User: What chemical problem does this site pose for a binder?

Model: The target, a RusA family crossover junction endodeoxyribonuclease from Erysipelotrichaceae, offers a partly hydrophobic helix and loop beside strands that mix aromatic and charged side chains. A binder has to cover nonpolar surface while accommodating the neighboring charges. All structures and binding effects here are model predictions, and experiments might show otherwise.

User: Here are the sequences.

Target: MMKFTVLGIPVAKGRPKFAKRGNFVTSYTPQDTVNYENLVRLSYQQSCNELRVLQGEVSMKIDAFFPIPKSTSKKKHQLMAIGAIQHTKKPDADNVAKAICDALNKIAYVDDSQIVSLEVNKYYSDVPRAEITITEVKHE

Starting 85-residue minibinder: MTELERLLERVKASPDPIDDERFLDFASELAEILRRLGMELGRDGNLFRTAKEVARRRGVSPNLSRRQVLIFVLEDLIERERAAQ

Folding the sequences together gives this model.
Amino acid sequence: MMKFTVLGIPVAKGRPKFAKRGNFVTSYTPQDTVNYENLVRLSYQQSCNELRVLQGEVSMKIDAFFPIPKSTSKKKHQLMAIGAIQHTKKPDADNVAKAICDALNKIAYVDDSQIVSLEVNKYYSDVPRAEITITEVKHE
Amino acid sequence: MTELERLLERVKASPDPIDDERFLDFASELAEILRRLGMELGRDGNLFRTAKEVARRRGVSPNLSRRQVLIFVLEDLIERERAAQ
């Protein structure tokens, strides 16, 4: 089981942007996504002395923590901080997971198709971050 | 009875499912009690994360109603309060 934290506001996988070049359409990844994916990779590589690329089935859990808006009332802030008010705004949980899972291709596992189970949760917190758990699936 | 124990009784007296307004009122009371006692929720400071961890320790489904979330968290806190005395 591997567990690590990515500090900072979680960034969703941006929709591909398109540029027209003559008769062809080219797609590319927005820079904010690229920067976040690099941070994910760095955070993973700093988390353990013995990193290896997992070859088999994996299970992943992603807990994403978003900042509480500064304009929030004291009562609402307390409710958000303890999780009673849940994060129902953008970015979408699946898009956050996509950015993190894509970042770990060729590093934690060969390909994210190896992920046979994925849990993604969004929270509010005064310490914005993503907490990632990667578990090898054992067959007994 | 402690403040946590009194709150737990009131939560147990509520129907399942608990309505959103009542849930937030109970959660607000809990947050205020924790602030006064200098206590924190579990190691992660989150209601749902704490309740899931309690459910895992008890060997029950983590698919909890909001009422069950409050009950599991309050029971955990009461146990911690008693152990500290």
């Amino acid at each position: 089981m591997m567990k690590f934290t990515v500090l900072g506001i979680p960034v969703a996988k941006g929709r591909p942007k398109f540029a027209k070049r003559g008769n062809f359409v080219t797609s590319y990844t927005p820079q904010d996504t690229v920067n976040y994916e690099n941070l994910v990779r760095l955070s993973y590589q700093q988390s353990c002395n013995e990193l290896r690329v997992l070859q088999g089935e994996v299970s992943m859990k992603i807990d994403a923590f978003f900042p509480i808006p500064k304009s929030t009332s004291k009562k609402k802030h307390q409710l958000m901080a303890i999780g009673a008010i849940q994060h129902t705004k953008k970015p979408d949980a699946d898009n956050v997971a996509k950015a993190i899972c894509d970042a770990l291709n060729k590093i934690a596992y060969v390909d994210d198709s190896q992920i046979v189970s994925l849990e993604v949760n969004k929270y509010y917190s005064d310490v914005p971050r993503a907490e990632i758990t990667i578990t090898e699936v054992k067959h007994e | 009875m402690t403040e946590l124990e009194r709150l737990l009784e009131r939560v147990k007296a509520s129907p399942d499912p608990i309505d959103d307004e009542r849930f937030l009122d109970f959660a607000s009371e809990l947050a205020e009690i924790l602030r006064r006692l200098g206590m924190e929720l579990g190691r992660d400071g989150n209601l749902f994360r704490t309740a899931k961890e309690v459910a895992r320790r008890r060997g029950v489904s983590p698919n909890l109603s909001r009422r069950q979330v409050l009950i599991f968290v309050l029971e955990d806190l009461i146990e911690r309060e008693r152990a500290a005395q």

What does changing the binder's phenylalanine 48 to arginine do, in helix 3?

Model: Computed binding goes up. Phe48 lies against the target's Gly83 and Gln86. Arg48 keeps that packing and adds hydrogen bonds to the backbone of target Gly83 and Ala84, probably because its long, polar-tipped side chain suits an exposed loop. This variant becomes the working design.

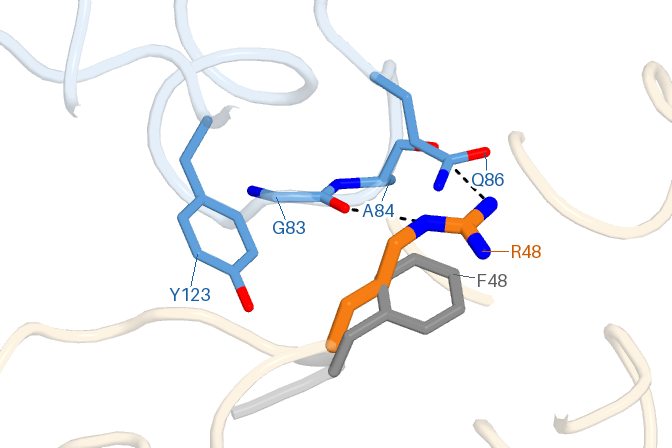
Phenylalanine 48 (gray) to arginine (orange), with target Gly83, Ala84, Gln86 and Tyr123 in blue. Throughout, dashed lines are the polar contacts of just the one model drawn; the discussion ignores those that don't recur across predictions.

User: What about glycine 38 to arginine, in a binder loop?

Model: It ranks about the same. Neither residue makes steady contact with the target, so the added charge has no evident partner. Gly38 stays.

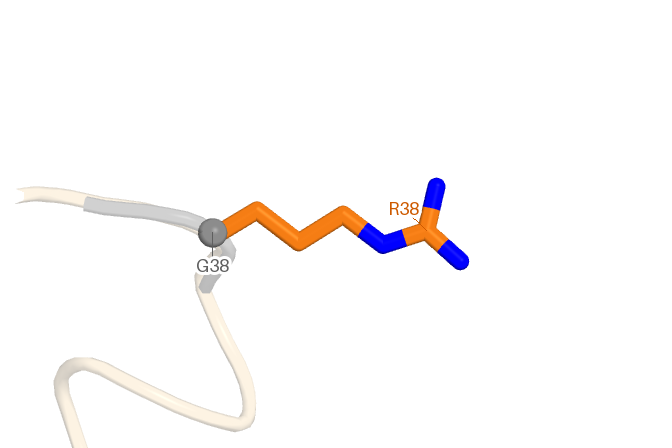
Glycine 38 to arginine, with no target residue close enough to draw.

User: And glycine 45 to lysine, in a loop, with lysine 52 to histidine, in helix 3?

Model: The pair ranks far worse. Position 45 only grazes target Ala81 and Ile82 either way, while His52 loses lysine's light contact with target Glu119, Asn121 and Tyr123. Binder Asp44 also loses a salt bridge to target Arg129. The two substitutions' effects cannot be separated.

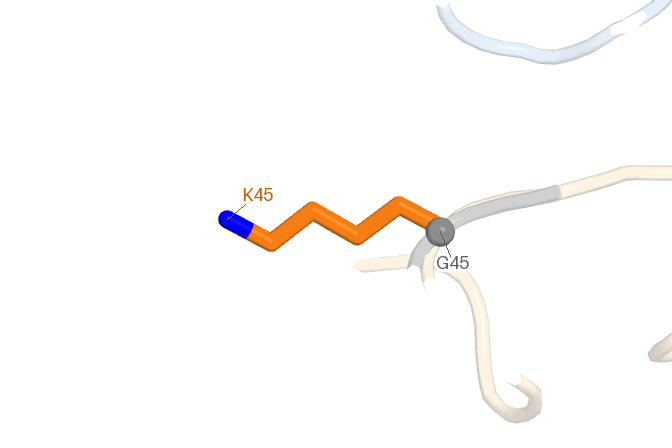
Glycine 45 to lysine, with no target residue near enough to show.

User: How does alanine 27 to glycine fare, in helix 2?

Model: Computed binding drops sharply. Ala27 brushes target Leu79, Ile82 and Ala84, and glycine reaches only the first two. That small difference hardly explains the drop; glycine's flexibility may also weaken the helix.

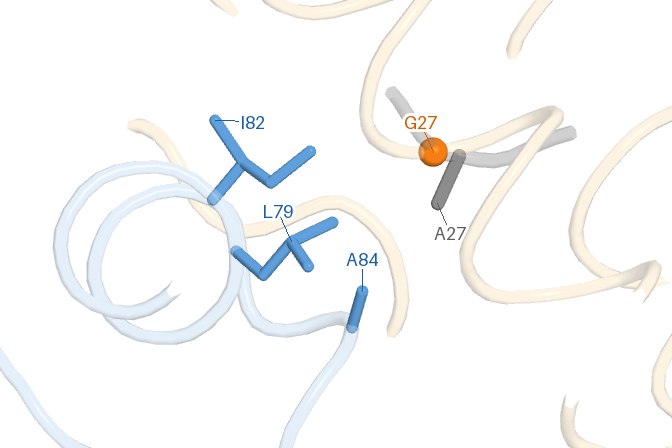
Alanine 27 to glycine, beside target Leu79, Ile82 and Ala84.

User: Arginine 49 to isoleucine, in helix 3?

Model: This is computed to be strongly unfavorable. Arg49 forms salt bridges with target Asp63 and Glu131 and rests on Phe65 and Tyr123. Ile49 loses all of these, meeting target Ile82 and Ala84 instead. The acidic and aromatic patch seems to need both arginine's charge and its reach.

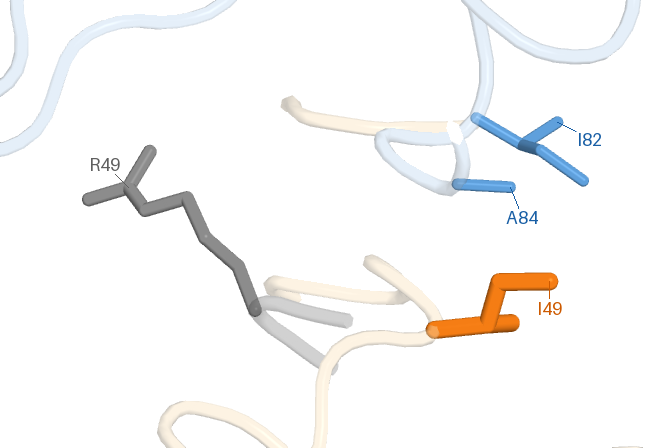
Arginine 49 to isoleucine, with target Ile82 and Ala84 and the old binder overlaid on the new pose.

User: What about alanine 27 to methionine?

Model: It ranks worse. Met27 packs against target Ile82, and binder Glu21 gains a salt bridge to target Lys75, but binder Leu24 loses target Ala84 and Ile85. Together with the glycine result, this suggests that alanine supports the helix without disturbing its fit.

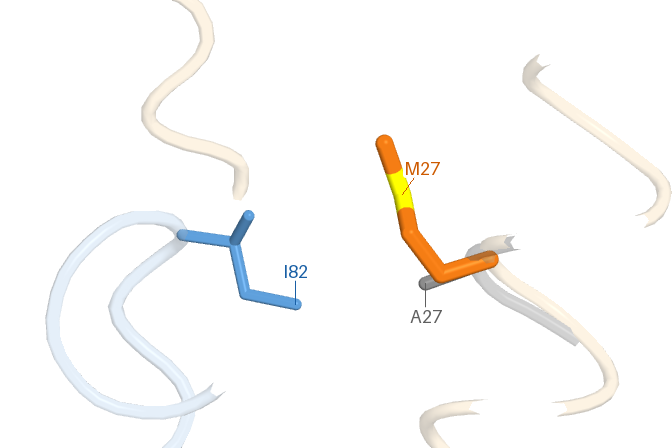
Alanine 27 to methionine, beside target Ile82, with the old binder overlaid on the new pose.

User: And leucine 24 to serine with alanine 27 to proline, both in helix 2?

Model: Computed binding falls steeply. Leu24 covers target Leu79, Ala84 and Ile85, whereas neither new residue holds a steady contact, and the binder shifts position. Lost hydrophobic surface and proline's tendency to break helices could both contribute.

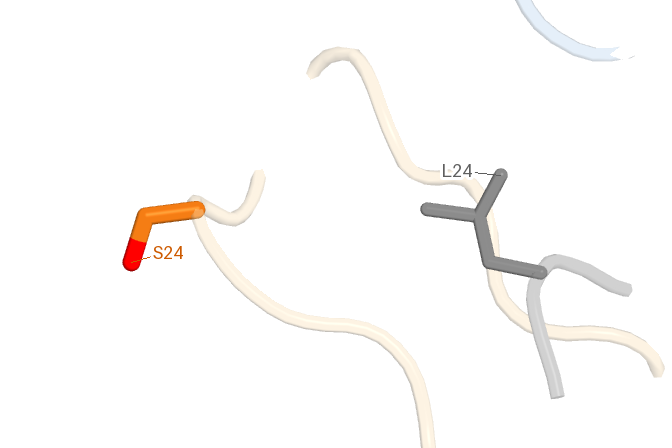
Leucine 24 to serine, with the old binder overlaid on the new pose and no target residue within drawing range.

User: How about asparagine 46 to serine, in a loop, with arginine 49 to methionine?

Model: This variant ranks much worse. Position 46 trades packing on target Tyr123 for a backbone hydrogen bond with Ile82. Met49 still lies on target Phe65 and Tyr123 but cannot form the salt bridges. Aromatic packing alone may be insufficient, though the serine could share the blame.

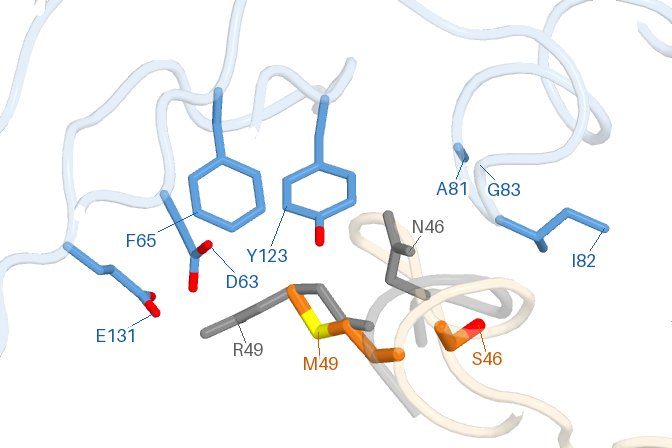
Arginine 49 to methionine and asparagine 46 to serine, with target residues including Asp63, Phe65, Ile82, Tyr123 and Glu131.

User: Leucine 24 to proline with arginine 49 to serine?

Model: Together they are computed to be highly unfavorable. Pro24 retains only target Leu79, and Ser49 only Tyr123, without salt bridges. Contacts thin out on both the hydrophobic patch and the strands, so either substitution could be responsible.

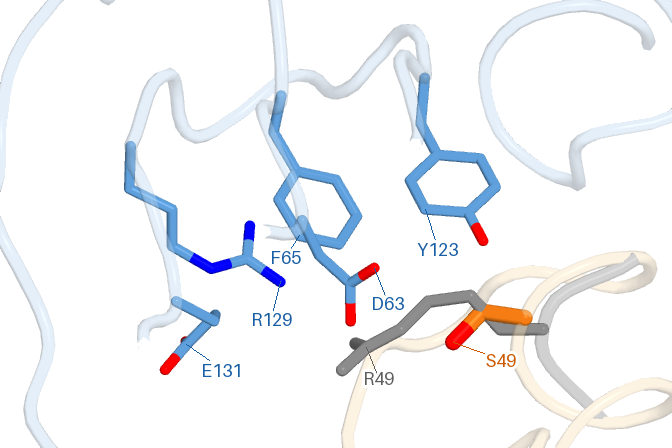
Arginine 49 to serine, near target Asp63, Phe65, Tyr123, Arg129 and Glu131.

User: What of arginine 49 to histidine with arginine 56 to serine, both in helix 3?

Model: Computed binding goes down substantially. His49, shorter and mostly neutral, keeps only target Tyr123. Ser56 loses contact altogether, including arginine's salt bridge to target Glu119. Three target acids lose these partners, which plausibly outweighs the hydrogen bonds gained elsewhere.

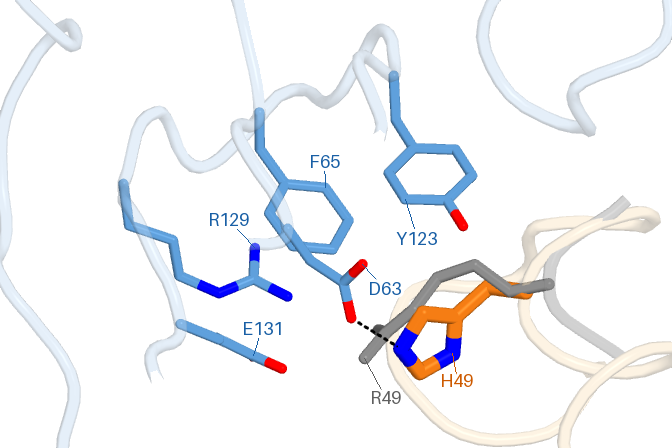
Arginine 49 to histidine, near target Asp63, Phe65, Tyr123, Arg129 and Glu131.

User: And arginine 43 to tyrosine, in a loop, with lysine 52 to asparagine?

Model: The combination ranks far worse. Tyr43 removes a like-charge approach to target Lys3, but neither new residue steadily touches the target. Binder Arg48 also loses its hold on target Gly83. Which substitution matters more is unclear.

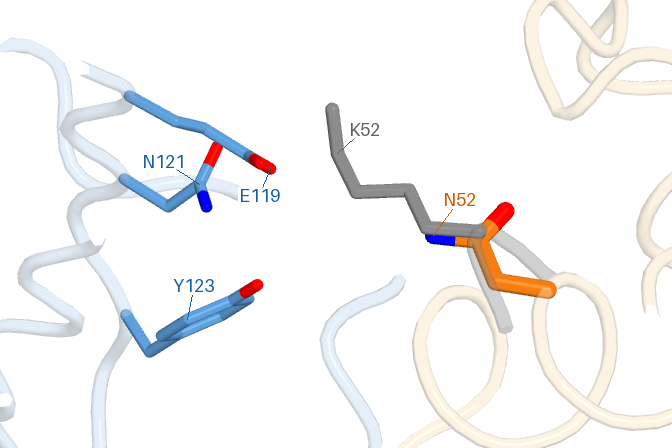
Lysine 52 to asparagine, near target Glu119, Asn121 and Tyr123.

User: What does lysine 52 to methionine do alone?

Model: It is computed to be unfavorable. Like lysine, Met52 skims target Glu119, Asn121 and Tyr123, and it also grazes Lys61, while binder Arg48 again lets go of target Gly83. Methionine has similar length but no charge, suggesting that a positive group near Glu119 helps.

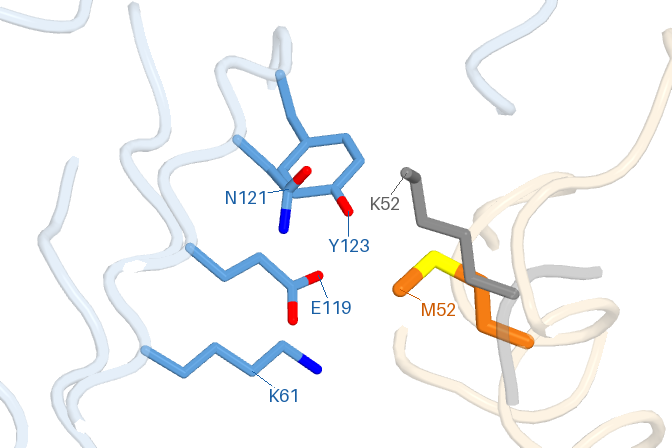
Lysine 52 to methionine, near target Lys61, Glu119, Asn121 and Tyr123.

User: And lysine 52 to tyrosine?

Model: Computed binding goes down. Tyr52 lightly touches target Asn121 and Tyr123 but no longer Glu119. Every replacement tried here removes the positive charge, a possible common cause, although the contacts are faint.

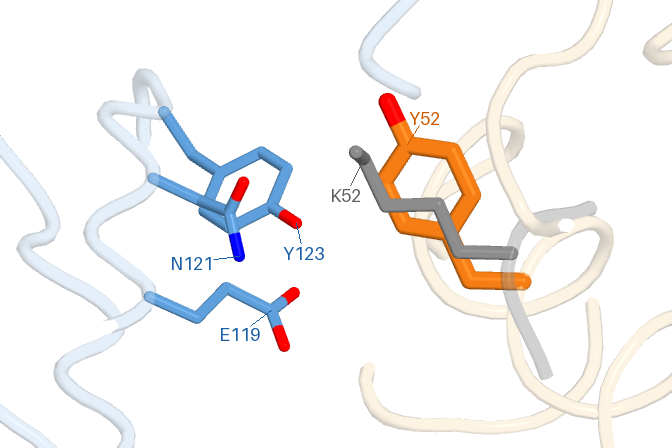
Lysine 52 to tyrosine, near target Glu119, Asn121 and Tyr123.

User: How about phenylalanine 23 to methionine with arginine 35 to glutamate, both in helix 2?

Model: The pair ranks better and becomes the working design, retaining Arg48. Phe23 packs only against target Ala84, whereas flexible Met23 also reaches Leu79 and Ile82. Binder Leu24 moves from target Ala84 and Ile85 toward Lys75 and Gln78. Position 35 has no steady contact either way. Improved packing is a plausible reason, but the charge reversal could contribute too.

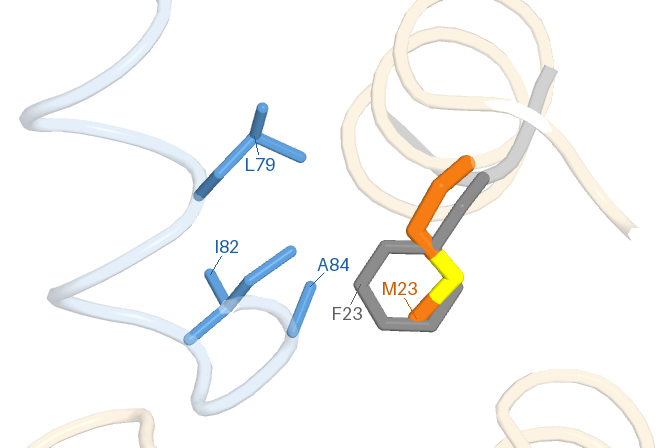
Phenylalanine 23 to methionine, beside target Leu79, Ile82 and Ala84, with the old binder overlaid on the new pose.

User: What about arginine 43 to isoleucine with asparagine 46 to alanine?

Model: Computed binding falls well below the working design's. Arg43 now forms a salt bridge with target Glu131, which Ile43, merely grazing Ala81, gives up. Ala46 replaces asparagine's scattered light contacts with a backbone hydrogen bond to target Ile82, and binder Met23 slips off that residue. The lost salt bridge may matter, but it is not tested alone.

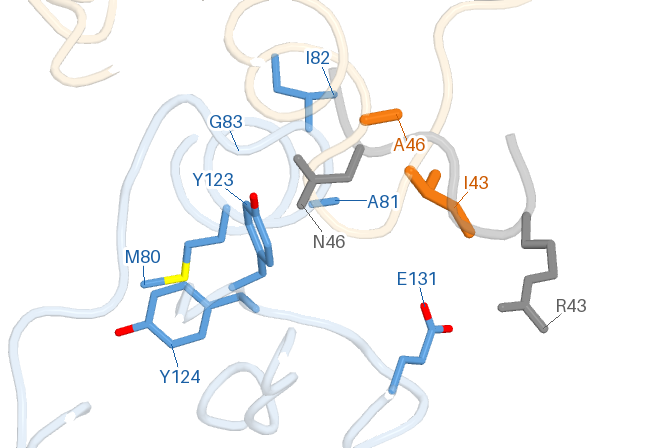
Asparagine 46 to alanine and arginine 43 to isoleucine, with target residues including Ala81, Ile82, Tyr123 and Glu131.

User: And leucine 24 to alanine with glutamate 53 to tryptophan, the latter in helix 3?

Model: This variant ranks much worse. Ala24 keeps target Leu79 but loses Lys75 and Gln78, while binder Met23 loses target Leu79 and Ile82. Trp53 removes a like-charge approach to target Asp63 without gaining steady contact. Poorer packing along helix 2 is a likely factor, though tryptophan may also have a cost.

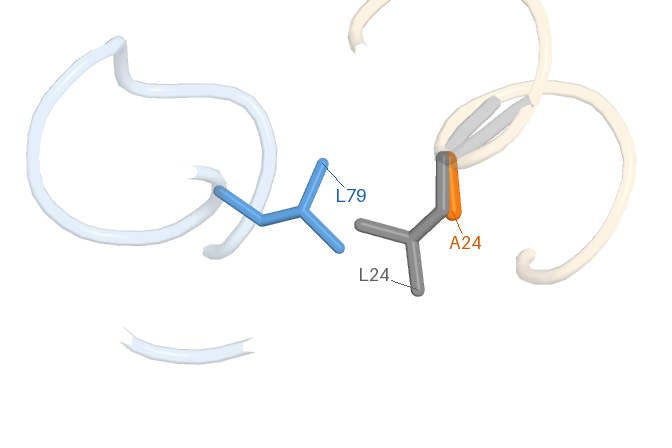
Leucine 24 to alanine, beside target Leu79, with the old binder overlaid on the new pose.

User: Which design is best overall?

Model: The one combining phenylalanine 48 to arginine, phenylalanine 23 to methionine and arginine 35 to glutamate. It ranks far better than the start, and its interface is predicted with confidence.

Its sequence: MTELERLLERVKASPDPIDDERMLDFASELAEILERLGMELGRDGNLRRTAKEVARRRGVSPNLSRRQVLIFVLEDLIERERAAQ

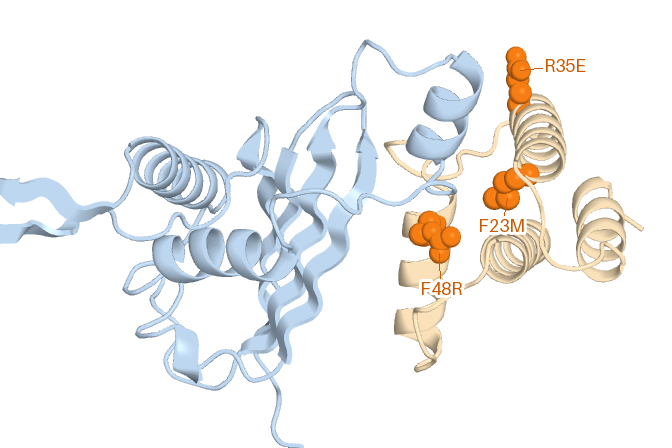
The final complex, with the target pale blue, the binder pale orange and the substituted side chains as orange spheres.

User: What does this target want from a binder?

Model: The predictions favor hydrophobic side chains on helix 2 against the target's helix and loop. Binder Met23 and Leu24 cover the patch around target Leu79 and Ile82, with a small alanine preferred at 27.

On helix 3 they favor long, positive side chains. Binder Arg48 hydrogen bonds to the target's loop backbone, and Arg49 pairs with target Asp63 and Glu131 while lying on Phe65 and Tyr123. Binder Lys52 hydrogen bonds to target Asn121. Binder Arg43 and Arg56 add salt bridges to target Glu131 and Glu119, though each is only altered alongside another substitution.

The predictions argue against neutral residues at binder positions 49 and 52, and against glycine or extra bulk at 27. On evidence from paired substitutions, shrinking Leu24 or putting proline in helix 2 is also best avoided.